Biochemist: The target is the bacterial phosphoribosylformylglycinamidine synthase subunit PurS.

Target sequence: MKYKITVFLKDNVFDPQGNSILKVLHNLGYNDITNLRVGKVFFLETNGNNKEIIDKISYDILSNPVIEKYTIEELNG

Starting binder: GKEIAIEFEFRYKDKDHSVSGYYYEGDEDSAIEAFEKLAEEISKILREDDDDDDDFFADFLASELLKIFYNLFLN

In silico complex, binder last:
Amino acid sequence: MKYKITVFLKDNVFDPQGNSILKVLHNLGYNDITNLRVGKVFFLETNGNNKEIIDKISYDILSNPVIEKYTIEELNG
Amino acid sequence: GKEIAIEFEFRYKDKDHSVSGYYYEGDEDSAIEAFEKLAEEISKILREDDDDDDDFFADFLASELLKIFYNLFLN
Repeated sequence: MKYKITVFLKDNVFDPQGNSILKVLHNLGYNDITNLRVGKVFFLETNGNNKEIIDKISYDILSNPVIEKYTIEELNG
Repeated sequence: GKEIAIEFEFRYKDKDHSVSGYYYEGDEDSAIEAFEKLAEEISKILREDDDDDDDFFADFLASELLKIFYNLFLN
């Protein structure tokens, strides 16, 4: 089973990298762009269906749960 | 050196967009290539897939995005 884990800063946490990119886009005239966030992506493959273990790895190792949120997507692979 | 995947999410013209790039940790050339592709993808989204070969502003936009990506992630 293949999993895609995406980790972003929580919505109420300032994203300095996302803000820097957004400022450049606004300066170039694209003022309709909002909410630009930079995230990390992890791909994990397991033997069988181990979604509970993937959730634990995402919480304990792949993210800082104080400031980050994550999503887990099962891939058809 | 691990493979690094990075994703940008943003909202533009009432749509949510995401673009992803992949590069190898410690491999500057692979990172630059990924950032060039990311900059091109974002530029196409912002131009609504205009596909105008004479659009020098789209090339300028991609170049400016590449500069900021380099400074944020490689510098």

Structural biologist: All structures and binding outcomes here are computational estimates, and none has been measured.

Biochemist: The first step is F10Y, in the binder's first strand. What happens?

Structural biologist: It is expected to be a much weaker binder. F10 rests against the target's I33 and L36, and tyrosine may bring a hydroxyl into that greasy patch without a hydrogen-bond partner. The variant has no reliable pose to confirm this.

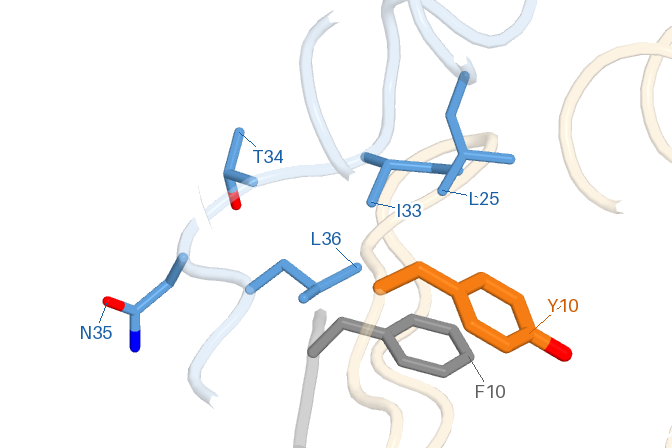
F10Y laid onto the parent's pose, with the old side chain gray, the new one orange and target residues, including I33 and L36, blue. The close-ups each come from a single predicted structure, whose polar contacts are dashed; the text goes by what most predictions agree on, which may be fewer bonds.

Biochemist: What about E64D, in the second helix?

Structural biologist: Again, expect a far weaker binder. E64 lies against the target's L28. Aspartate keeps the charge but is a carbon shorter, so lost reach could be responsible, though its placement is uncertain.

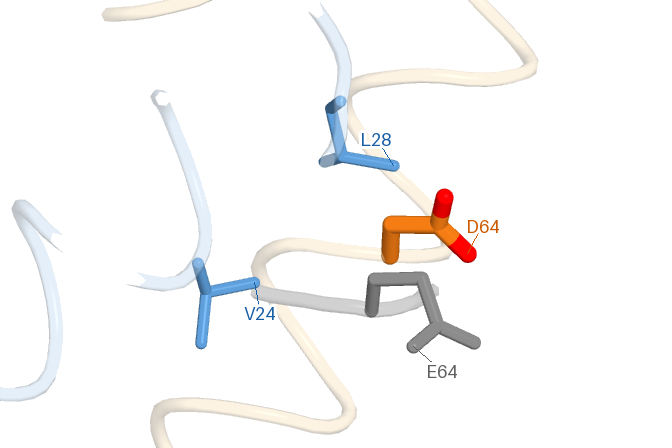
E64D beside target V24 and L28.

Biochemist: And F60A + L65Y, on the same helix?

Structural biologist: Predicted binding falls sharply. In the parent, F60 meets target L28 and L65 meets target L25. Alanine probably removes hydrophobic cover while tyrosine crowds its neighbours, but there is no dependable pose, and the two effects cannot be separated.

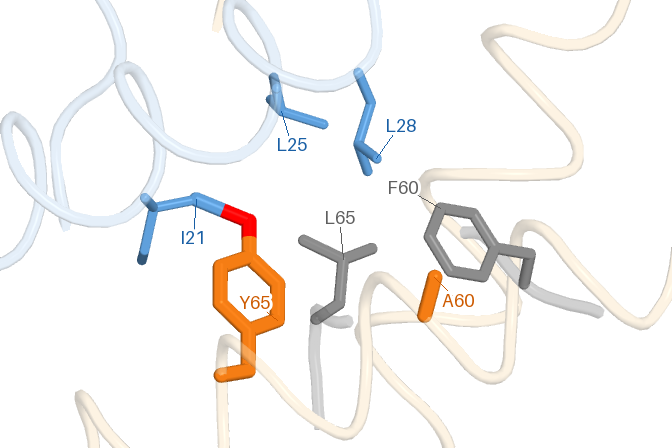
F60A + L65Y with target I21, L25 and L28.

Biochemist: How does E9S + R47F fare, across the first strand and first helix?

Structural biologist: This pair is expected to bind much more weakly. E9 leans on target F8 and makes a backbone hydrogen bond with target R37, while R47 only grazes target Y30. Serine offers less packing surface and phenylalanine removes a charge, but either could be responsible, and the new contacts are unresolved.

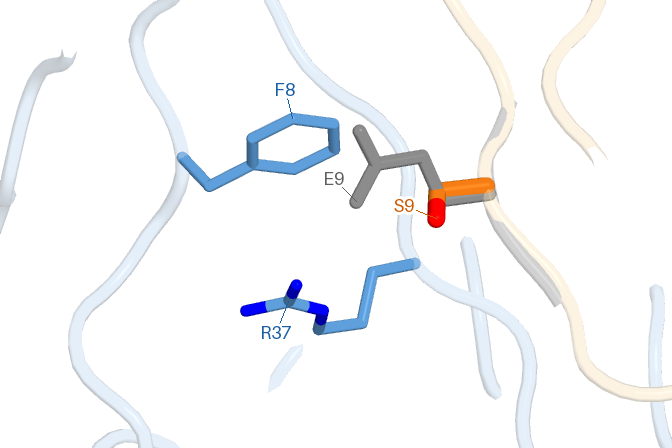
E9S near target F8 and R37.

Biochemist: What does E9F do on its own?

Structural biologist: Expected binding is about the same, so the parent stays. The backbone bond to target R37 survives, and the side chain trades target F8 for T6, with some contacts shifting along the binder's second helix. The negative charge at this position appears dispensable.

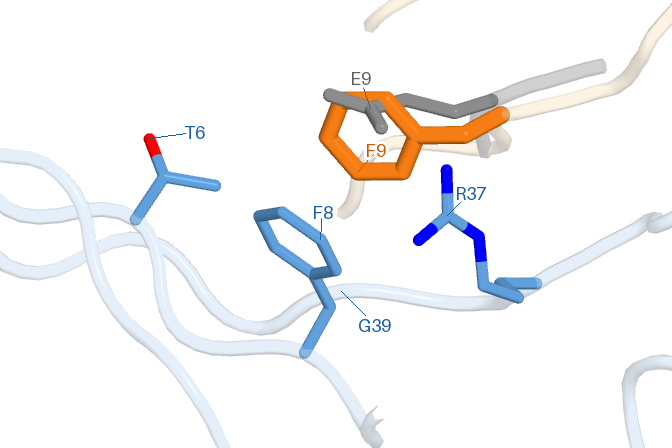
E9F among target T6, F8, R37 and G39.

Biochemist: And L46I, in the first helix?

Structural biologist: A much weaker binder is expected. L46 nestles against target Y30 and I33. Isoleucine is similarly greasy, but it branches next to the backbone, which may suit both the helix and this niche less well. Where the variant sits is unclear.

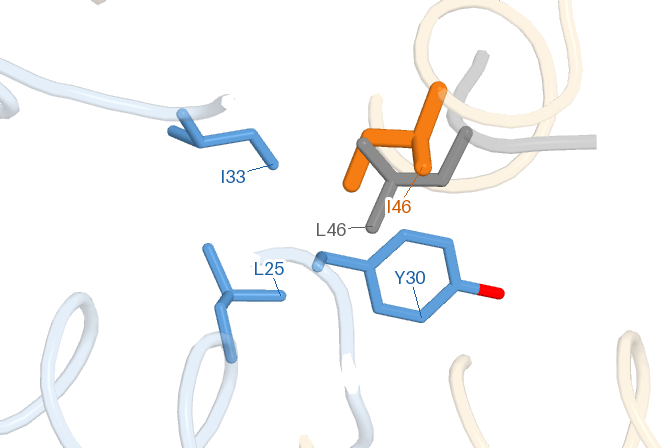
L46I with target L25, Y30 and I33.

Biochemist: Back on the first strand, what about A5D?

Structural biologist: It is predicted to bind far more weakly. A5 touches target V41, and their backbones share a hydrogen bond. No trustworthy pose emerges for the variant, but a charge pressed against valine could plausibly disrupt that strand pairing.

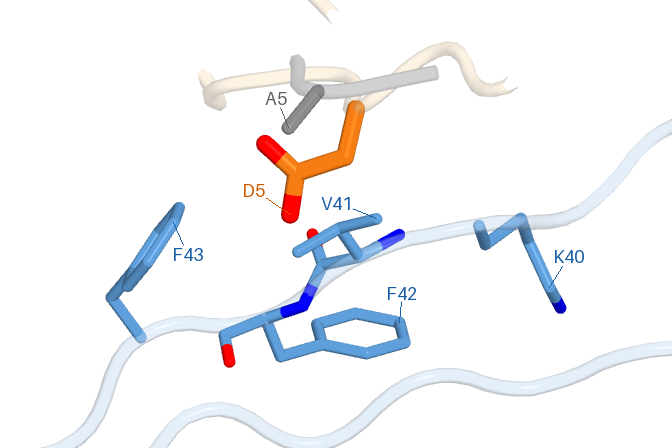
A5D laid onto the parent's pose, near target V41 and F43.

Biochemist: What happens with F10Q?

Structural biologist: That also gives a much weaker binder in the prediction. Glutamine replaces the ring lying on target I33 and L36 with a polar amide, and the complex becomes uncertain. Together with F10Y, this suggests that the patch prefers a wholly nonpolar partner.

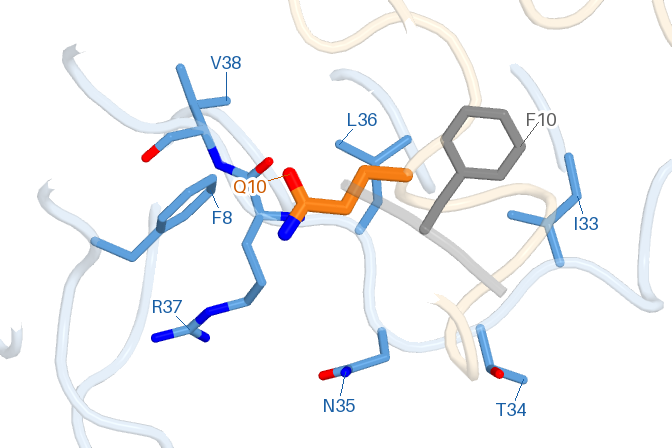
F10Q laid onto the parent's pose, with target residues including I33 and L36.

Biochemist: And Y12I, further along that strand?

Structural biologist: Expected binding drops steeply. Y12 spreads over target D32 and I33, and a shorter, branched side chain may be unable to cover both. The variant cannot be placed well enough to tell.

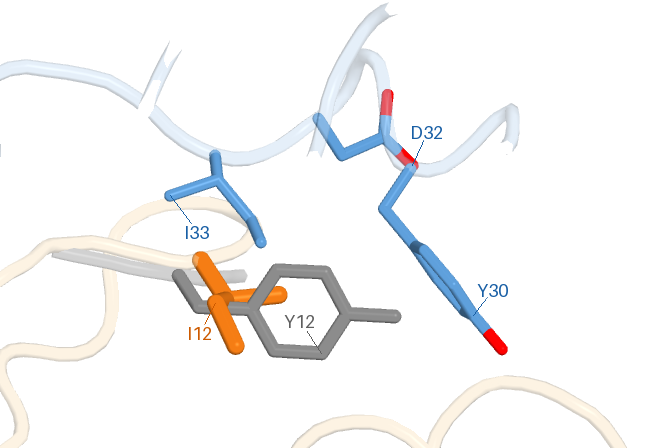
Y12I beside target Y30, D32 and I33.

Biochemist: How about A5I + L65I?

Structural biologist: Together they are expected to make a far weaker binder. Isoleucine adds bulk where A5 meets target V41 and moves the branch point where L65 meets target L25. Either might spoil the fit, and there is no credible pose to distinguish them.

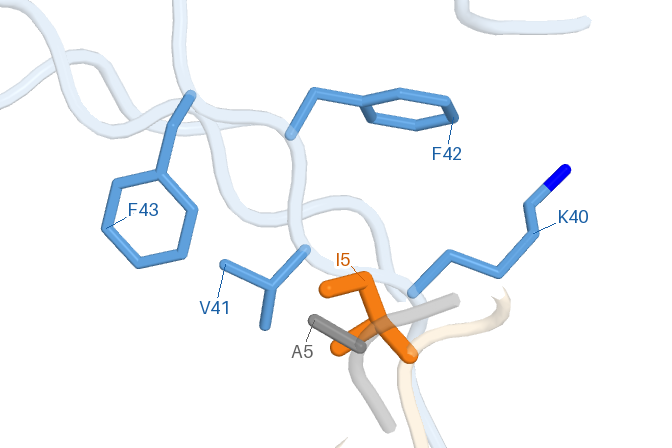
A5I laid onto the parent's pose, near target V41 and F43.

Biochemist: What does Y70K do, in the second helix?

Structural biologist: It is expected to be a stronger binder, and it becomes the parent. Neither side chain makes a lasting contact with the target. Along the helix, L61 moves from target Y30 to L25, E64 from target L28 to V24, and L65 from target L25 to I21. Lysine may suit an exposed position, but these contacts don't explain the gain.

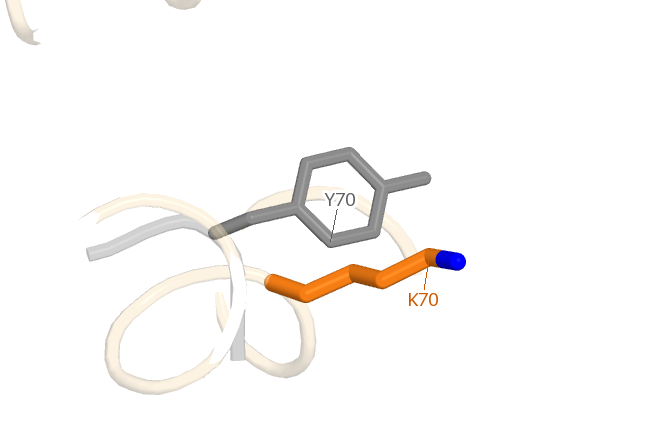
Y70K with the old binder laid onto the new pose and no target residue close enough to draw.

Biochemist: With K70 in place, what about L65F + I68Q?

Structural biologist: The expectation is a much weaker binder. In this parent, L65 contacts target I21, while I68 covers target Q17, S20 and I21. Extra bulk at one position or polarity at the other could upset packing around I21, although the variant's arrangement is unresolved.

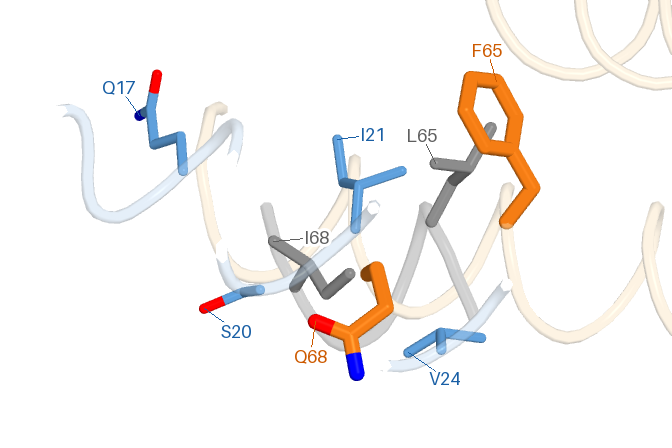
L65F + I68Q with target Q17, S20, I21 and V24.

Biochemist: And L61Y, on that helix too?

Structural biologist: It is expected to bind far more weakly. L61 touches target L25, whereas tyrosine lies against target L28 and Y30. The binder's F57 loses both of those residues, so the larger ring may displace a useful neighbour. New contacts from binder L65, I68 and L72 apparently don't compensate.

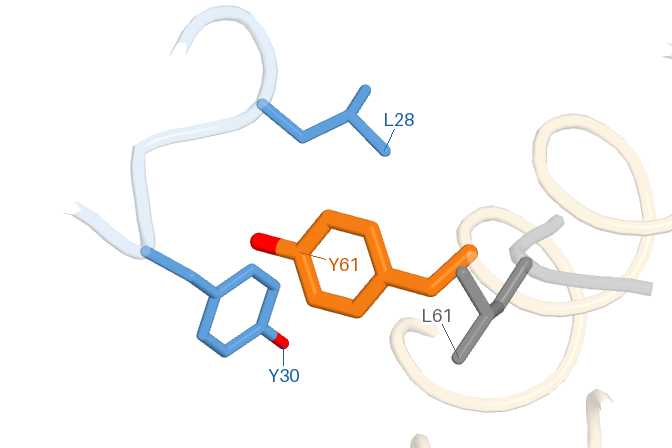
L61Y near target L28 and Y30, with the old binder laid onto the new pose.

Biochemist: What happens with A5G?

Structural biologist: A much stronger binder is expected, and this becomes the parent. Glycine keeps the backbone hydrogen bond to target V41 but gives up the side-chain contact, and Y22, from the binder's second strand, now reaches V41. Removing the methyl group may let the surfaces settle closer, which would also fit the losses with aspartate and the pair containing A5I.

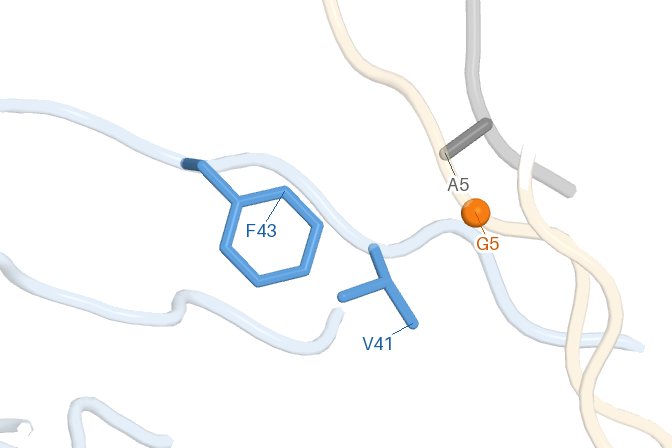
A5G beside target V41 and F43.

Biochemist: Carrying G5 and K70 forward, how does R47T fare?

Structural biologist: Predicted binding is essentially unchanged, so arginine stays. In this parent R47 hydrogen-bonds to target Y30, while threonine only brushes it. That bond seems to contribute little, perhaps because water can replace it.

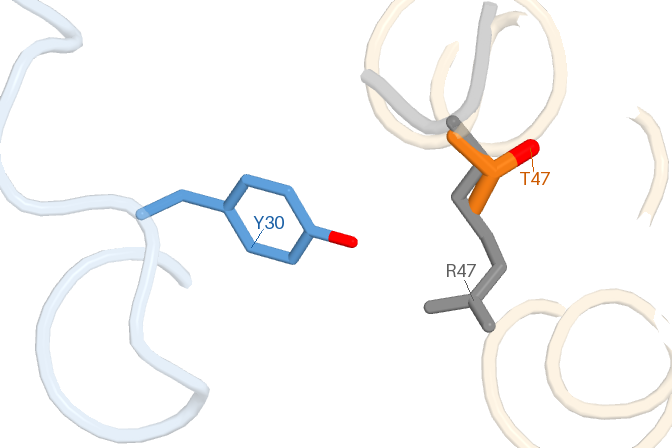
R47T next to target Y30.

Biochemist: And F8I + D50E, in the binder's first strand and a loop?

Structural biologist: The pair is expected to be a stronger binder, and both mutations are kept. Binder F8 lies on target I21 and V38, whereas I8 meets target L36. Binder Y22 gains packing and a hydrogen bond with target K4, and L46 reaches target L25, though binder R47, F57 and L61 lose contacts.

Isoleucine suits strands and may fit more compactly. Position 50 has no stable target contact before or after, but neither mutation appears alone, so neither can take the credit.

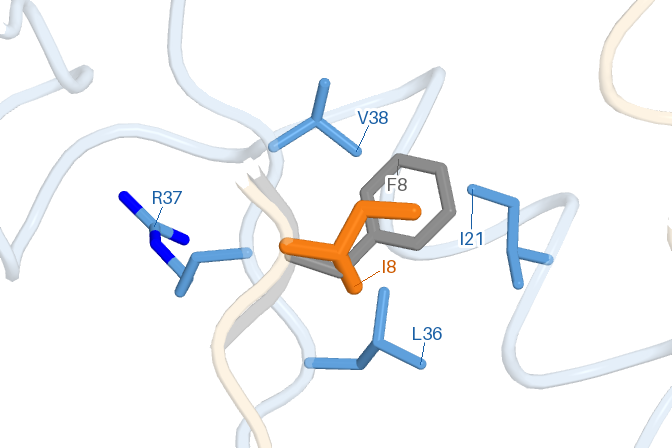
F8I among target I21, L36, R37 and V38.

Biochemist: What about G5F + I8Y?

Structural biologist: That is expected to be a much weaker binder, so the parent stays. F5 keeps the backbone bond and lies against target V41 and F43, while Y8 swaps target L36 for I21 and V38. Although some earlier contacts return, binder E3 loses target F43 and Y22 loses target K4. The rings may prop the surfaces apart, but their separate effects are unknown.

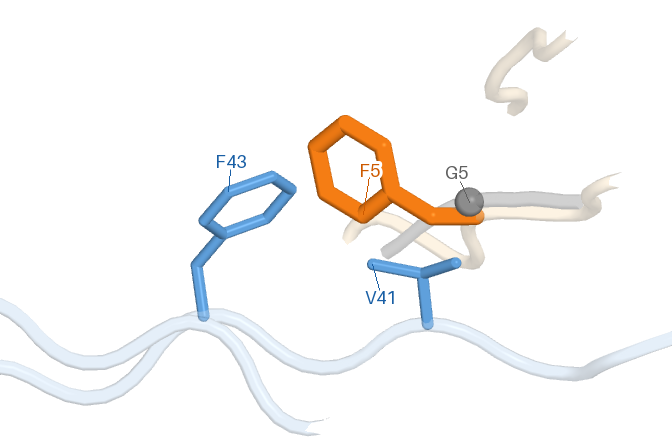
G5F beside target V41 and F43.

Biochemist: Which design comes out best overall?

Structural biologist: The one carrying A5G + F8I + D50E + Y70K, which is expected to be a far stronger binder than the starting design.

Its sequence: GKEIGIEIEFRYKDKDHSVSGYYYEGDEDSAIEAFEKLAEEISKILREDEDDDDDFFADFLASELLKIFKNLFLN

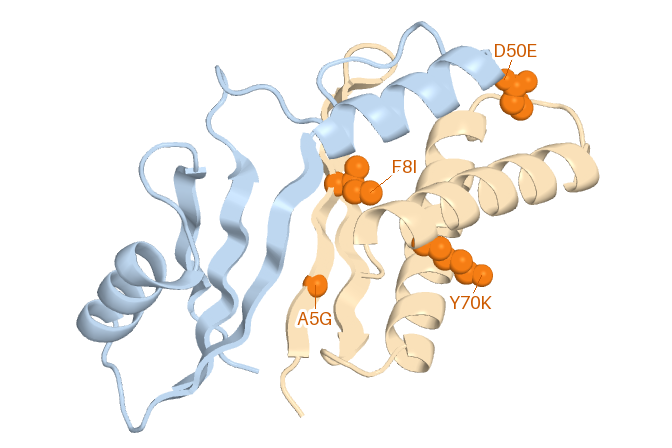
The whole final complex, with the target pale blue, the binder pale orange and side chains that differ from the start as orange spheres.

Biochemist: So what does this target want from a binder?

Structural biologist: The predictions favor a strand that pairs with the target's backbone, with binder G5, E7, E9 and R11 bonding to target V41, G39, R37 and T34, respectively. Glycine does best at position 5, with binder Y22 covering target K4, V41 and F43, and E3 forming a salt bridge to target K2. Further along, they favor nonpolar F10 against target I33 and L36, and the broad ring of Y12 against target Y30, D32 and I33. Compact I8 is supported only together with E50.

The binder's helices supply mostly hydrophobic cover. L46, F57, F60, L61, L65 and the long side chain of E64 cover the patch around target L25, L28 and Y30, while F69, L72 and F73 cover the region around target Q17 and I21. Away from the interface, lysine is preferred to tyrosine at binder position 70, and within it, position 9 tolerates phenylalanine and 47 tolerates threonine.

The predictions argue against charge or bulk at binder position 5, polar groups at 10, isoleucine at 12 or 46, a shorter acid at 64 and tyrosine at 61. Replacing L65 also looks risky, though that evidence comes entirely from paired mutations.